The target is a conserved domain protein from the Terrabacteria group.

Target sequence: MMWVIRAGQNSGFYDKYLRTSRVYIPWDGYKFDLSSIKERADFRAVVEKEKKMDNRTSVSNWAGQLFTFTQEIQTGDYVLIPSKGSRNYCLAKITGAYSFDEKEPDKLYHSRPIEILLKDIPRDIFSQSVIYSLGAFRTIFRAKHEDEIMNTIKKWKEAHR

Starting nanobody, numbered sequentially along the chain: EVQLVESGGGLVQPGGSLRLSCAASGSISNVYRMAWYRQAPGKGRELVAGITSDGIIYYADSVKGRFTISRDNAKNTLYLQMNSLRPEDTAVYYCAFGIETPGPGGLYKYWGQGTLVTVSS

A model of the two together, with the target as the first chain:
């Protein structure tokens, strides 16, 4: 399984994710442990209370991404982390479970450990369909075209070693 | 309150052409992605074409080579040139603008009310 996790607005946390070897939920709020919330539907109530919002589509979008980060992503899954402007990607692997740390700097309370596999993968090696799908303006989502992405990275790595 | 207004829909024969326009009623900052969706009767809304602020363009396979998406950034105007129209292209066409936010993203913030395109002999 492959995921995309953006490092906040304009990839502002990109260097931190790489330096700490962790991916985070980069949004403000939710200053409490989310690990006990097991169902997508239960995240809806969390979002409604935390953000004081009732728009069904907006609530479902927040809730889905929280659920994905905390429950759906598994150890061993791949993550693509876009750099600023999505010029480059970092390929990583999830190495551990979700954790909460209320004392984490920058309000990045929610994280998962990663192993960085490859940095500075250029966007322009991918097809237009892949580039467009990876450029979705969601923070946390499942990557489409996983097999094409991995094959393209493998060929690029071999050609540049 | 900013609204998107589509225009250019109508009745056209198979093989014909239409040009859709989508204009914003006011200024929109931080536009990240603009798209055309369509919804045929009894079906879900589907992505037809998209363009990002940095110029990445996408077309659905069903419209590749027939449709051209374009924009005028100075006026926040989105266009869809539709050529070689088929009965299967009959739908209500919607424009959508997405903006970059600090939050989760993934939703188009602004939607038009839609313009009907009917392709029939």
């Amino acid at each position: 399984m492959m995921w995309v996790i953006r490092a906040g607005q304009n990839s502002g946390f990109y260097d931190k994710y790489l330096r700490t070897s962790r991916v985070y939920i980069p949004w403000d709020g939710y200053k409490f442990d989310l690990s006990s919330i097991k169902e997508r539907a239960d995240f809806r109530a969390v979002v409604e209370k935390e953000k004081k919002m009732d728009n069904r589509t907006s609530v479902s979008n927040w809730a889905g991404q929280l659920f994905t980060f905390t429950q759906e992503i598994q150890t061993g899954d791949y993550v693509l982390i876009p750099s600023k402007g999505s010029r480059n990607y970092c390929l990583a692997k999830i190495t551990g479970a979700y954790s909460f740390d209320e004392k984490e700097p920058d309000k990045l309370y929610h994280s998962r450990p990663i192993e960085i596999l490859l940095k500075d993968i250029p966007r322009d090696i991918f097809s237009q369909s892949v580039i467009y799908s990876l450029g979705a303006f969601r923070t946390i989502f499942r990557a489409k075209h996983e097999d094409e992405i991995m094959n393209t990275i493998k060929k690029w790595k071999e050609a540049h070693r | 309150e900013v609204q998107l207004v589509e225009s250019g829909g109508g009745l056209v024969q198979p093989g014909g052409s239409l040009r859709l326009s989508c204009a914003a009623s006011g200024s929109i900052s931080n536009v990240y992605r603009m798209a055309w969706y369509r919804q045929a009767p009894g079906k879900g809304r589907e992505l037809v074409a998209g363009i990002t602020s940095d110029g990445i363009i996408y077309y659905a396979d069903s419209v590749k080579g027939r449709f051209t998406i374009s924009r005028d950034n100075a006026k926040n105007t989105l266009y869809l040139q539709m050529n070689s129209l088929r009965p299967e292209d009959t739908a209500v066409y919607y424009c959508a603008f997405g903006i970059e936010t600090p939050g989760p993203g993934g939703l188009y913030k602004y939607w038009g009310q839609g313009t009907l395109v009917t392709v029939s002999s």

All structures and binding effects here are computed, and none is measured experimentally.

## Variant 1: P104R

What happens when P104R puts arginine in the binder's CDR3?

Prediction: Binding is reduced. Pro104 rests against the target's Trp27 and Trp62, and its backbone hydrogen-bonds to Gln65 and Thr139. The variant cannot be placed reliably, perhaps because this arrangement relies on a compact, rigid residue.

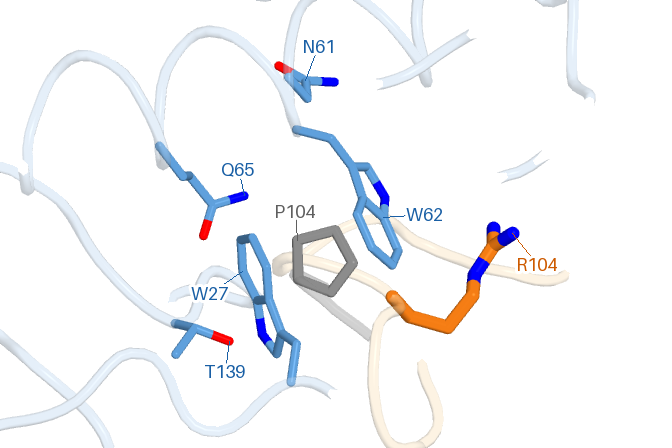
P104R near target Trp27, Trp62, Gln65 and Thr139, with the old side chain gray, the new one orange and target residues blue. Dashes in these pictures mark polar contacts in a single prediction; the text counts only contacts that most of the models share.

## Variant 2: Y32N and D54S

How does the binder fare with Y32N in CDR1 and D54S in CDR2?

Prediction: The pair reduces binding and leaves the pose uncertain. Tyr32 lies against target Gly135 and Phe137, while Asp54 forms a salt bridge with target Arg123. A ring and a charge disappear together, so their effects cannot be separated.

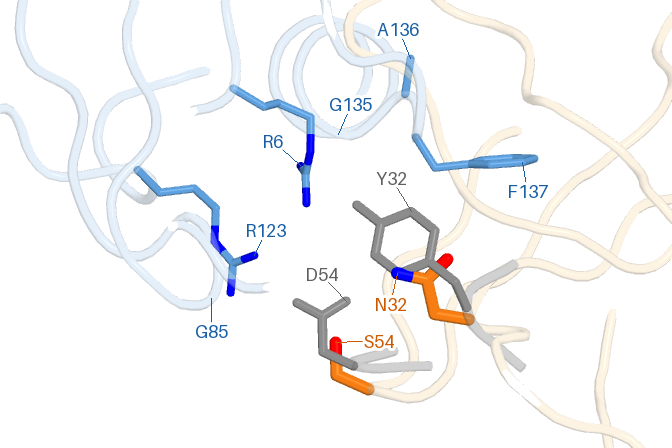
Y32N and D54S, laid onto the parent's pose, near target Arg123, Gly135 and Phe137.

## Variant 3: G105A

What does one methyl group do in CDR3, through G105A?

Prediction: Binding is reduced, with no dependable pose. The backbone of Gly105 hydrogen-bonds to target Asn61, and the loop may need glycine's small size or backbone freedom.

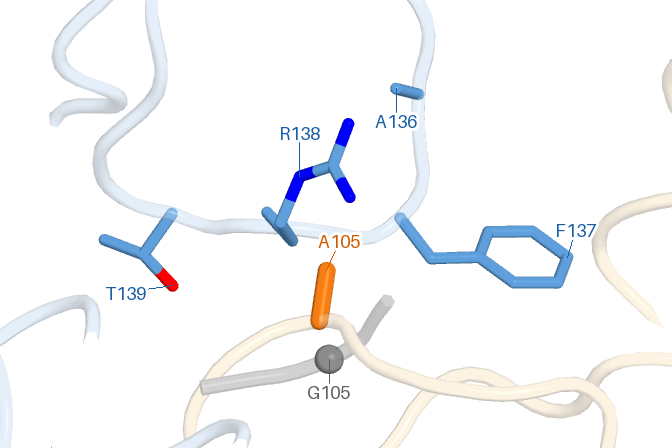
G105A near target Phe137, Arg138 and Thr139.

## Variant 4: K109V

How does K109V, further along CDR3, affect binding?

Prediction: Binding improves, and this variant becomes the parent. Lys109 has no consistent partner, whereas valine meets target Phe137, a plausible match of hydrophobic side chains. The pose also shifts: binder Tyr37 reaches Phe137 and Tyr32 reaches target Arg6, while Gly103 and Pro104 leave target Trp27. The gain may therefore extend beyond valine's own contact.

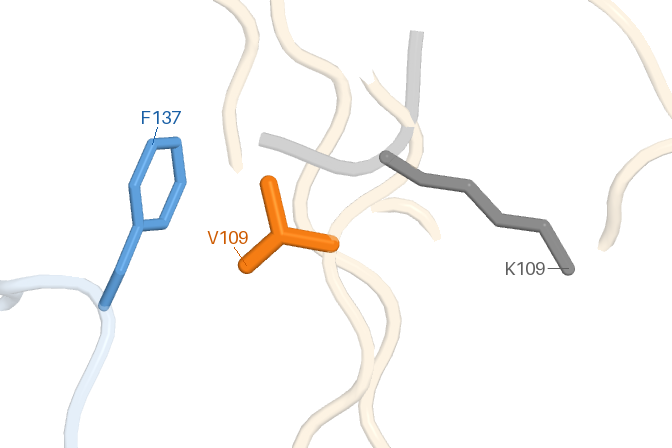
K109V beside target Phe137.

## Variant 5: Y32N and L107I

What follows from combining Y32N in CDR1 with L107I in CDR3?

Prediction: Binding is about unchanged, so the parent stays. Tyr32 contacts target Arg6, Gly135 and Phe137 and hydrogen-bonds to the Ala136 backbone, but the shorter asparagine only grazes this patch. Isoleucine keeps leucine's contacts with target Phe137 and Arg138.

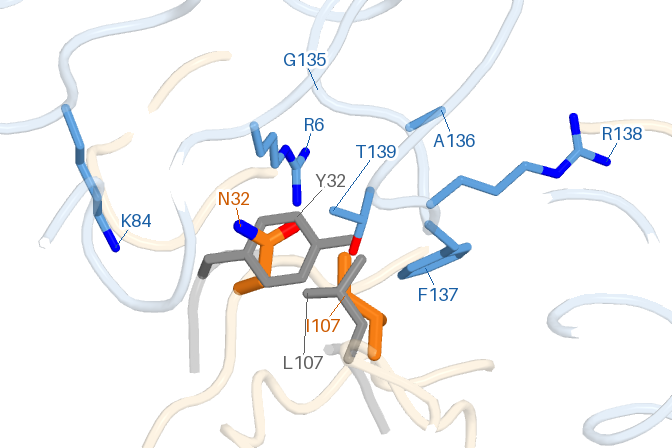
L107I and Y32N near target Arg6, Gly135, Ala136, Phe137 and Arg138.

## Variant 6: L107I

What does L107I do alone?

Prediction: It improves binding and is carried forward. Ile107 retains target Phe137 and Arg138, reaches Arg6 and adds a backbone hydrogen bond to Trp62. Branching nearer the backbone may seat the loop better. The comparison also suggests that Y32N cancels this gain in variant 5.

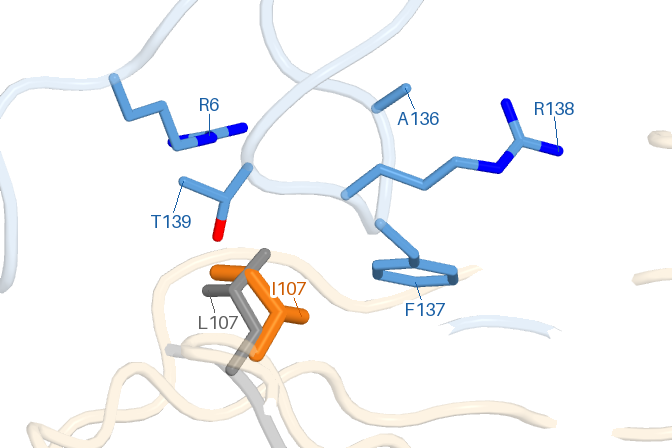
L107I near target Arg6, Phe137 and Arg138.

## Variant 7: V109F

How does an aromatic ring in CDR3, from V109F, affect binding?

Prediction: Binding is sharply reduced, and no convincing pose emerges. Val109 already sits against target Phe137, and a second ring may be too bulky for that space.

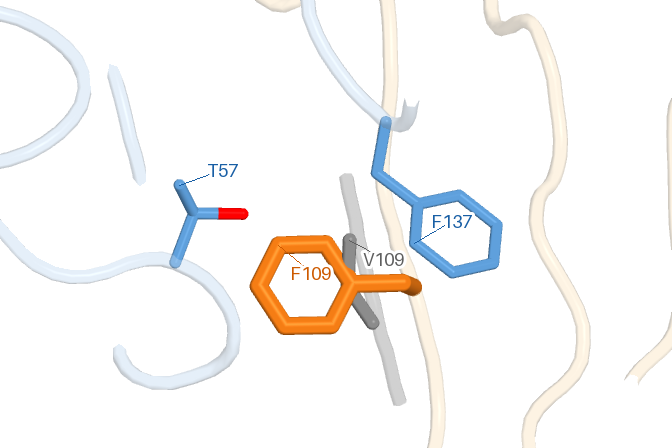
V109F near target Thr57 and Phe137.

## Variant 8: G50V

What happens when G50V adds a side chain in CDR2?

Prediction: A large reduction in binding follows, with the placement unresolved. Gly50 only brushes target Tyr132, so lost contact explains little. Valine may crowd that ring or the binder residues around it.

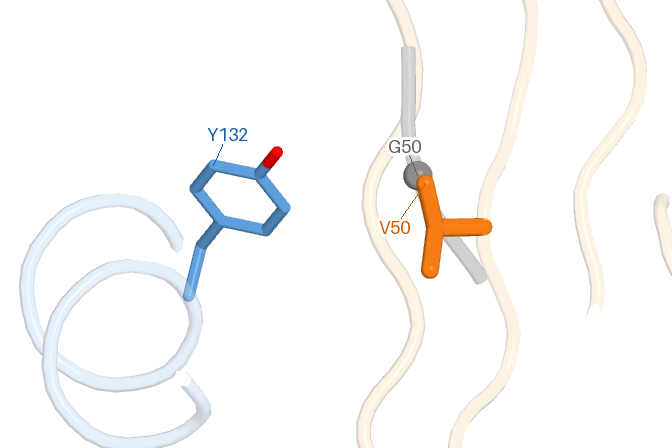
G50V beside target Tyr132.

## Variant 9: D54N

What is the effect of D54N, which swaps an acid for an amide in CDR2?

Prediction: Binding falls steeply, and the pose becomes unreliable. In this parent, Asp54 makes salt bridges with target Arg87 and Arg123. Asparagine is similar in size but neutral, which points to the charge as the useful feature.

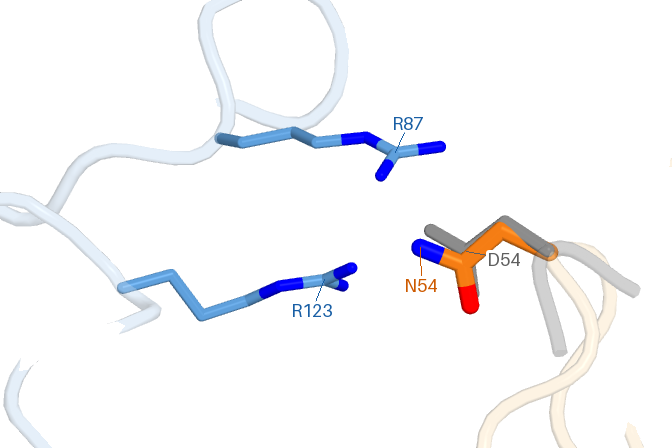
D54N, laid onto the parent's pose, near target Arg87 and Arg123.

## Variant 10: Y58R and V109P

How do Y58R in CDR2 and V109P in CDR3 fare together?

Prediction: Binding is greatly reduced, with no trustworthy placement. Tyr58 leans on target Ser129 and Tyr132, and Val109 on Phe137. Arginine replaces a ring with a flexible charge, while proline constrains the backbone. Either could be responsible.

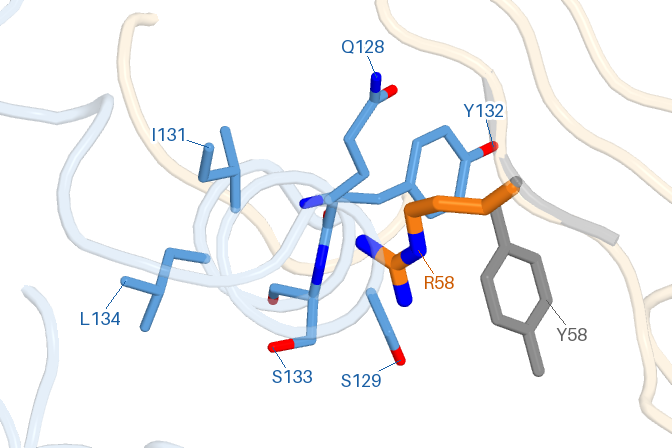
Y58R, laid onto the parent's pose, near target Ser129 and Tyr132.

## Variant 11: R33E and G105D

What comes of two new acids, R33E in CDR1 and G105D in CDR3?

Prediction: Together they reduce binding severely and leave the pose in doubt. Arg33 hydrogen-bonds to the target backbone at Tyr132 and Gly135, where backbone oxygens would suit a donor better than glutamate. Gly105 now bonds through its backbone to target Trp27 and Thr139, and aspartate might distort that loop. The individual costs are unknown.

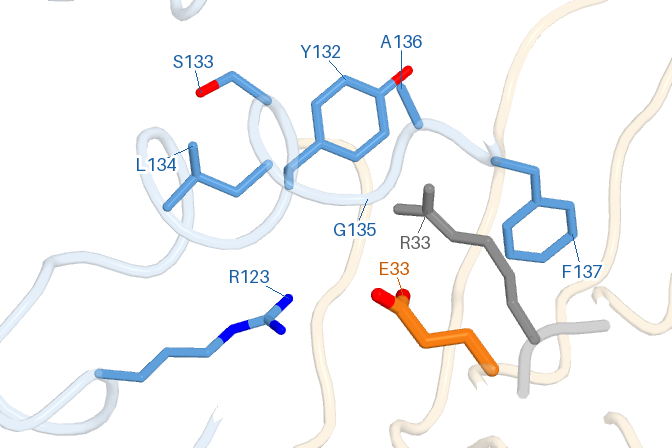
R33E near target Tyr132, Gly135, Ala136 and Phe137.

## Variant 12: R33K and P104R

What happens when R33K in CDR1 accompanies P104R in CDR3?

Prediction: Binding is improved, and both substitutions enter the parent. Lys33 keeps part of arginine's network, touching target Tyr132 and Phe137 and bonding to the Gly135 backbone.

Pro104 has by now moved against target Tyr30 and Lys51. Arg104 instead lies along Phe13, Pro26 and Trp27, forms a salt bridge with Asp28 and hydrogen-bonds to the Pro26 and Asp106 backbones. Its long, positive side chain plausibly suits this aromatic and acidic patch.

P104R reduces predicted binding in variant 1, so context seems to matter, but neither substitution is tested alone on this parent.

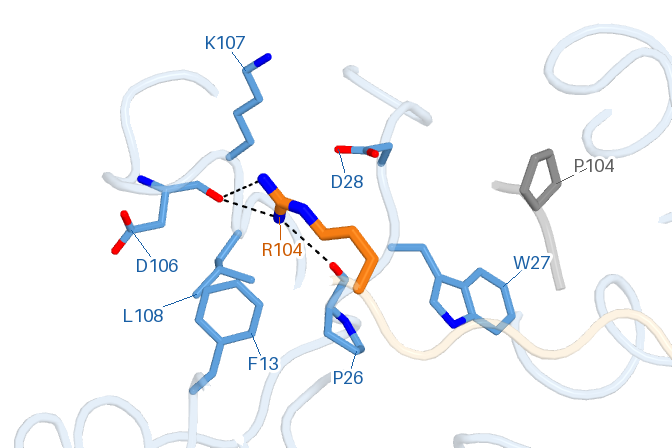
P104R, with the old binder laid onto the new pose, near target Phe13, Pro26, Trp27, Asp28 and Asp106.

## Variant 13: Y32N

How does Y32N behave alone in CDR1?

Prediction: Binding is much reduced. Tyr32 contacts target Arg6 and Gly135 and hydrogen-bonds to the Gly135 and Ala136 backbones, while asparagine hardly reaches them. Binder Thr101, Gly103 and Arg104 also lose contacts, suggesting that tyrosine helps hold CDR3 in position.

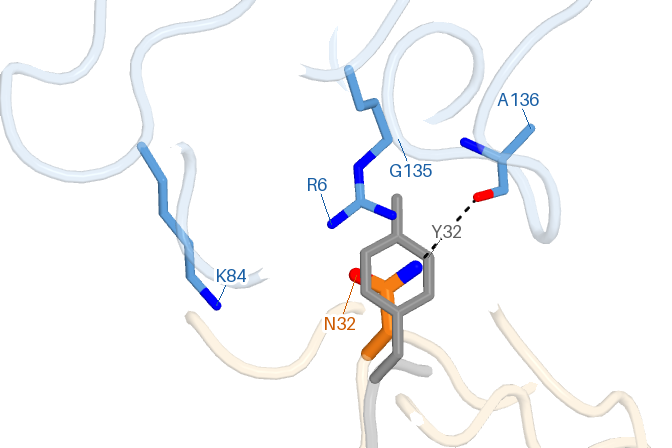
Y32N near target Arg6, Gly135 and Ala136.

## Variant 14: G50S

What does a small polar side chain do in CDR2, through G50S?

Prediction: Binding drops heavily, without a credible pose. Gly50 still just skims target Tyr132, and even serine may take up too much room.

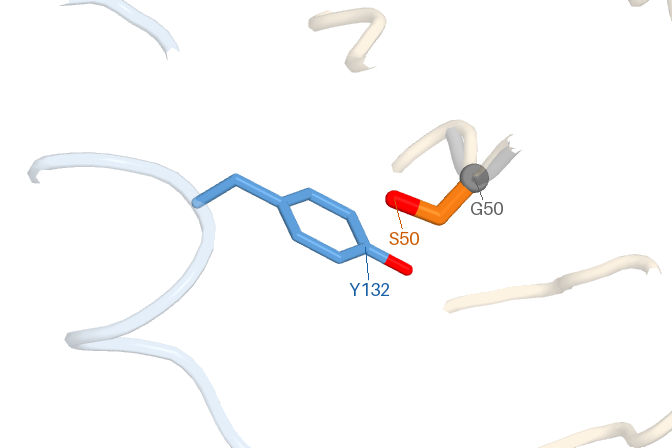
G50S, laid onto the parent's pose, beside target Tyr132.

## Variant 15: G50V

How does G50V fare in the current parent?

Prediction: Binding is again strongly reduced. Valine makes no lasting target contact, and binder Lys33, Thr52 and Ile56 all lose target Tyr132. Binder Tyr108 gains a hydrogen bond to target Asn55, evidently too little to compensate. Glycine probably leaves the space that lets its neighbours close around Tyr132.

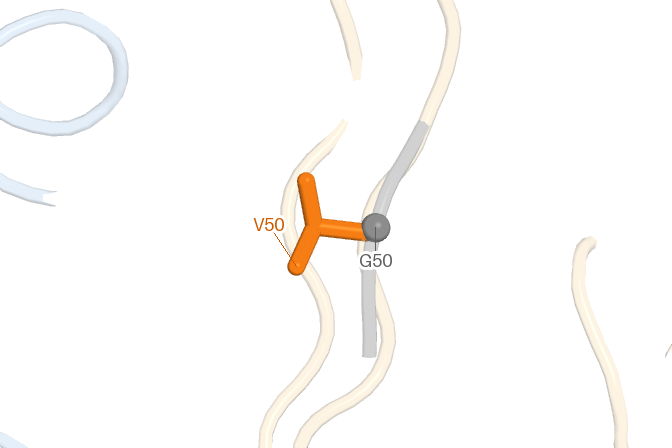
G50V, with the old binder laid onto the new pose and no target residue close enough to draw.

## What the predictions favor

The best design is variant 12, carrying R33K, P104R, L107I and K109V. Its predicted binding is greatly improved over the start, although the modelled interface is only moderately confident.

Final sequence: EVQLVESGGGLVQPGGSLRLSCAASGSISNVYKMAWYRQAPGKGRELVAGITSDGIIYYADSVKGRFTISRDNAKNTLYLQMNSLRPEDTAVYYCAFGIETPGRGGIYVYWGQGTLVTVSS

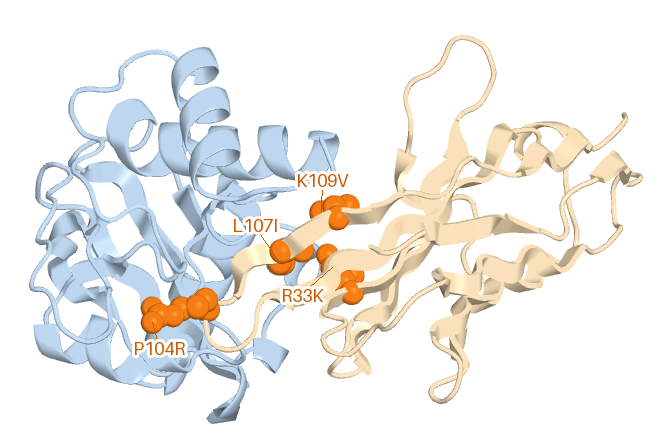
The final complex, with the target pale blue, the binder pale orange and side chains that differ from the start as orange spheres.

The predictions favor enclosing two target rings. Phe137 takes compact hydrophobic side chains at binder positions 107 and 109, supported by Tyr37. Tyr132 is surrounded by binder Thr52, Ile56 and Tyr58, with glycine at 50. The target backbone around Gly135 suits hydrogen-bond donors, here Tyr32 and Lys33.

Charge pairing completes the modelled interface: binder Asp54 with target Arg123, Glu100 with Arg6 and, in the final context, Arg104 with Asp28.

The predictions argue against adding a side chain at binder position 50, shortening Tyr32 to asparagine, neutralizing Asp54 or placing phenylalanine at 109. With less evidence, they also favor keeping Gly105.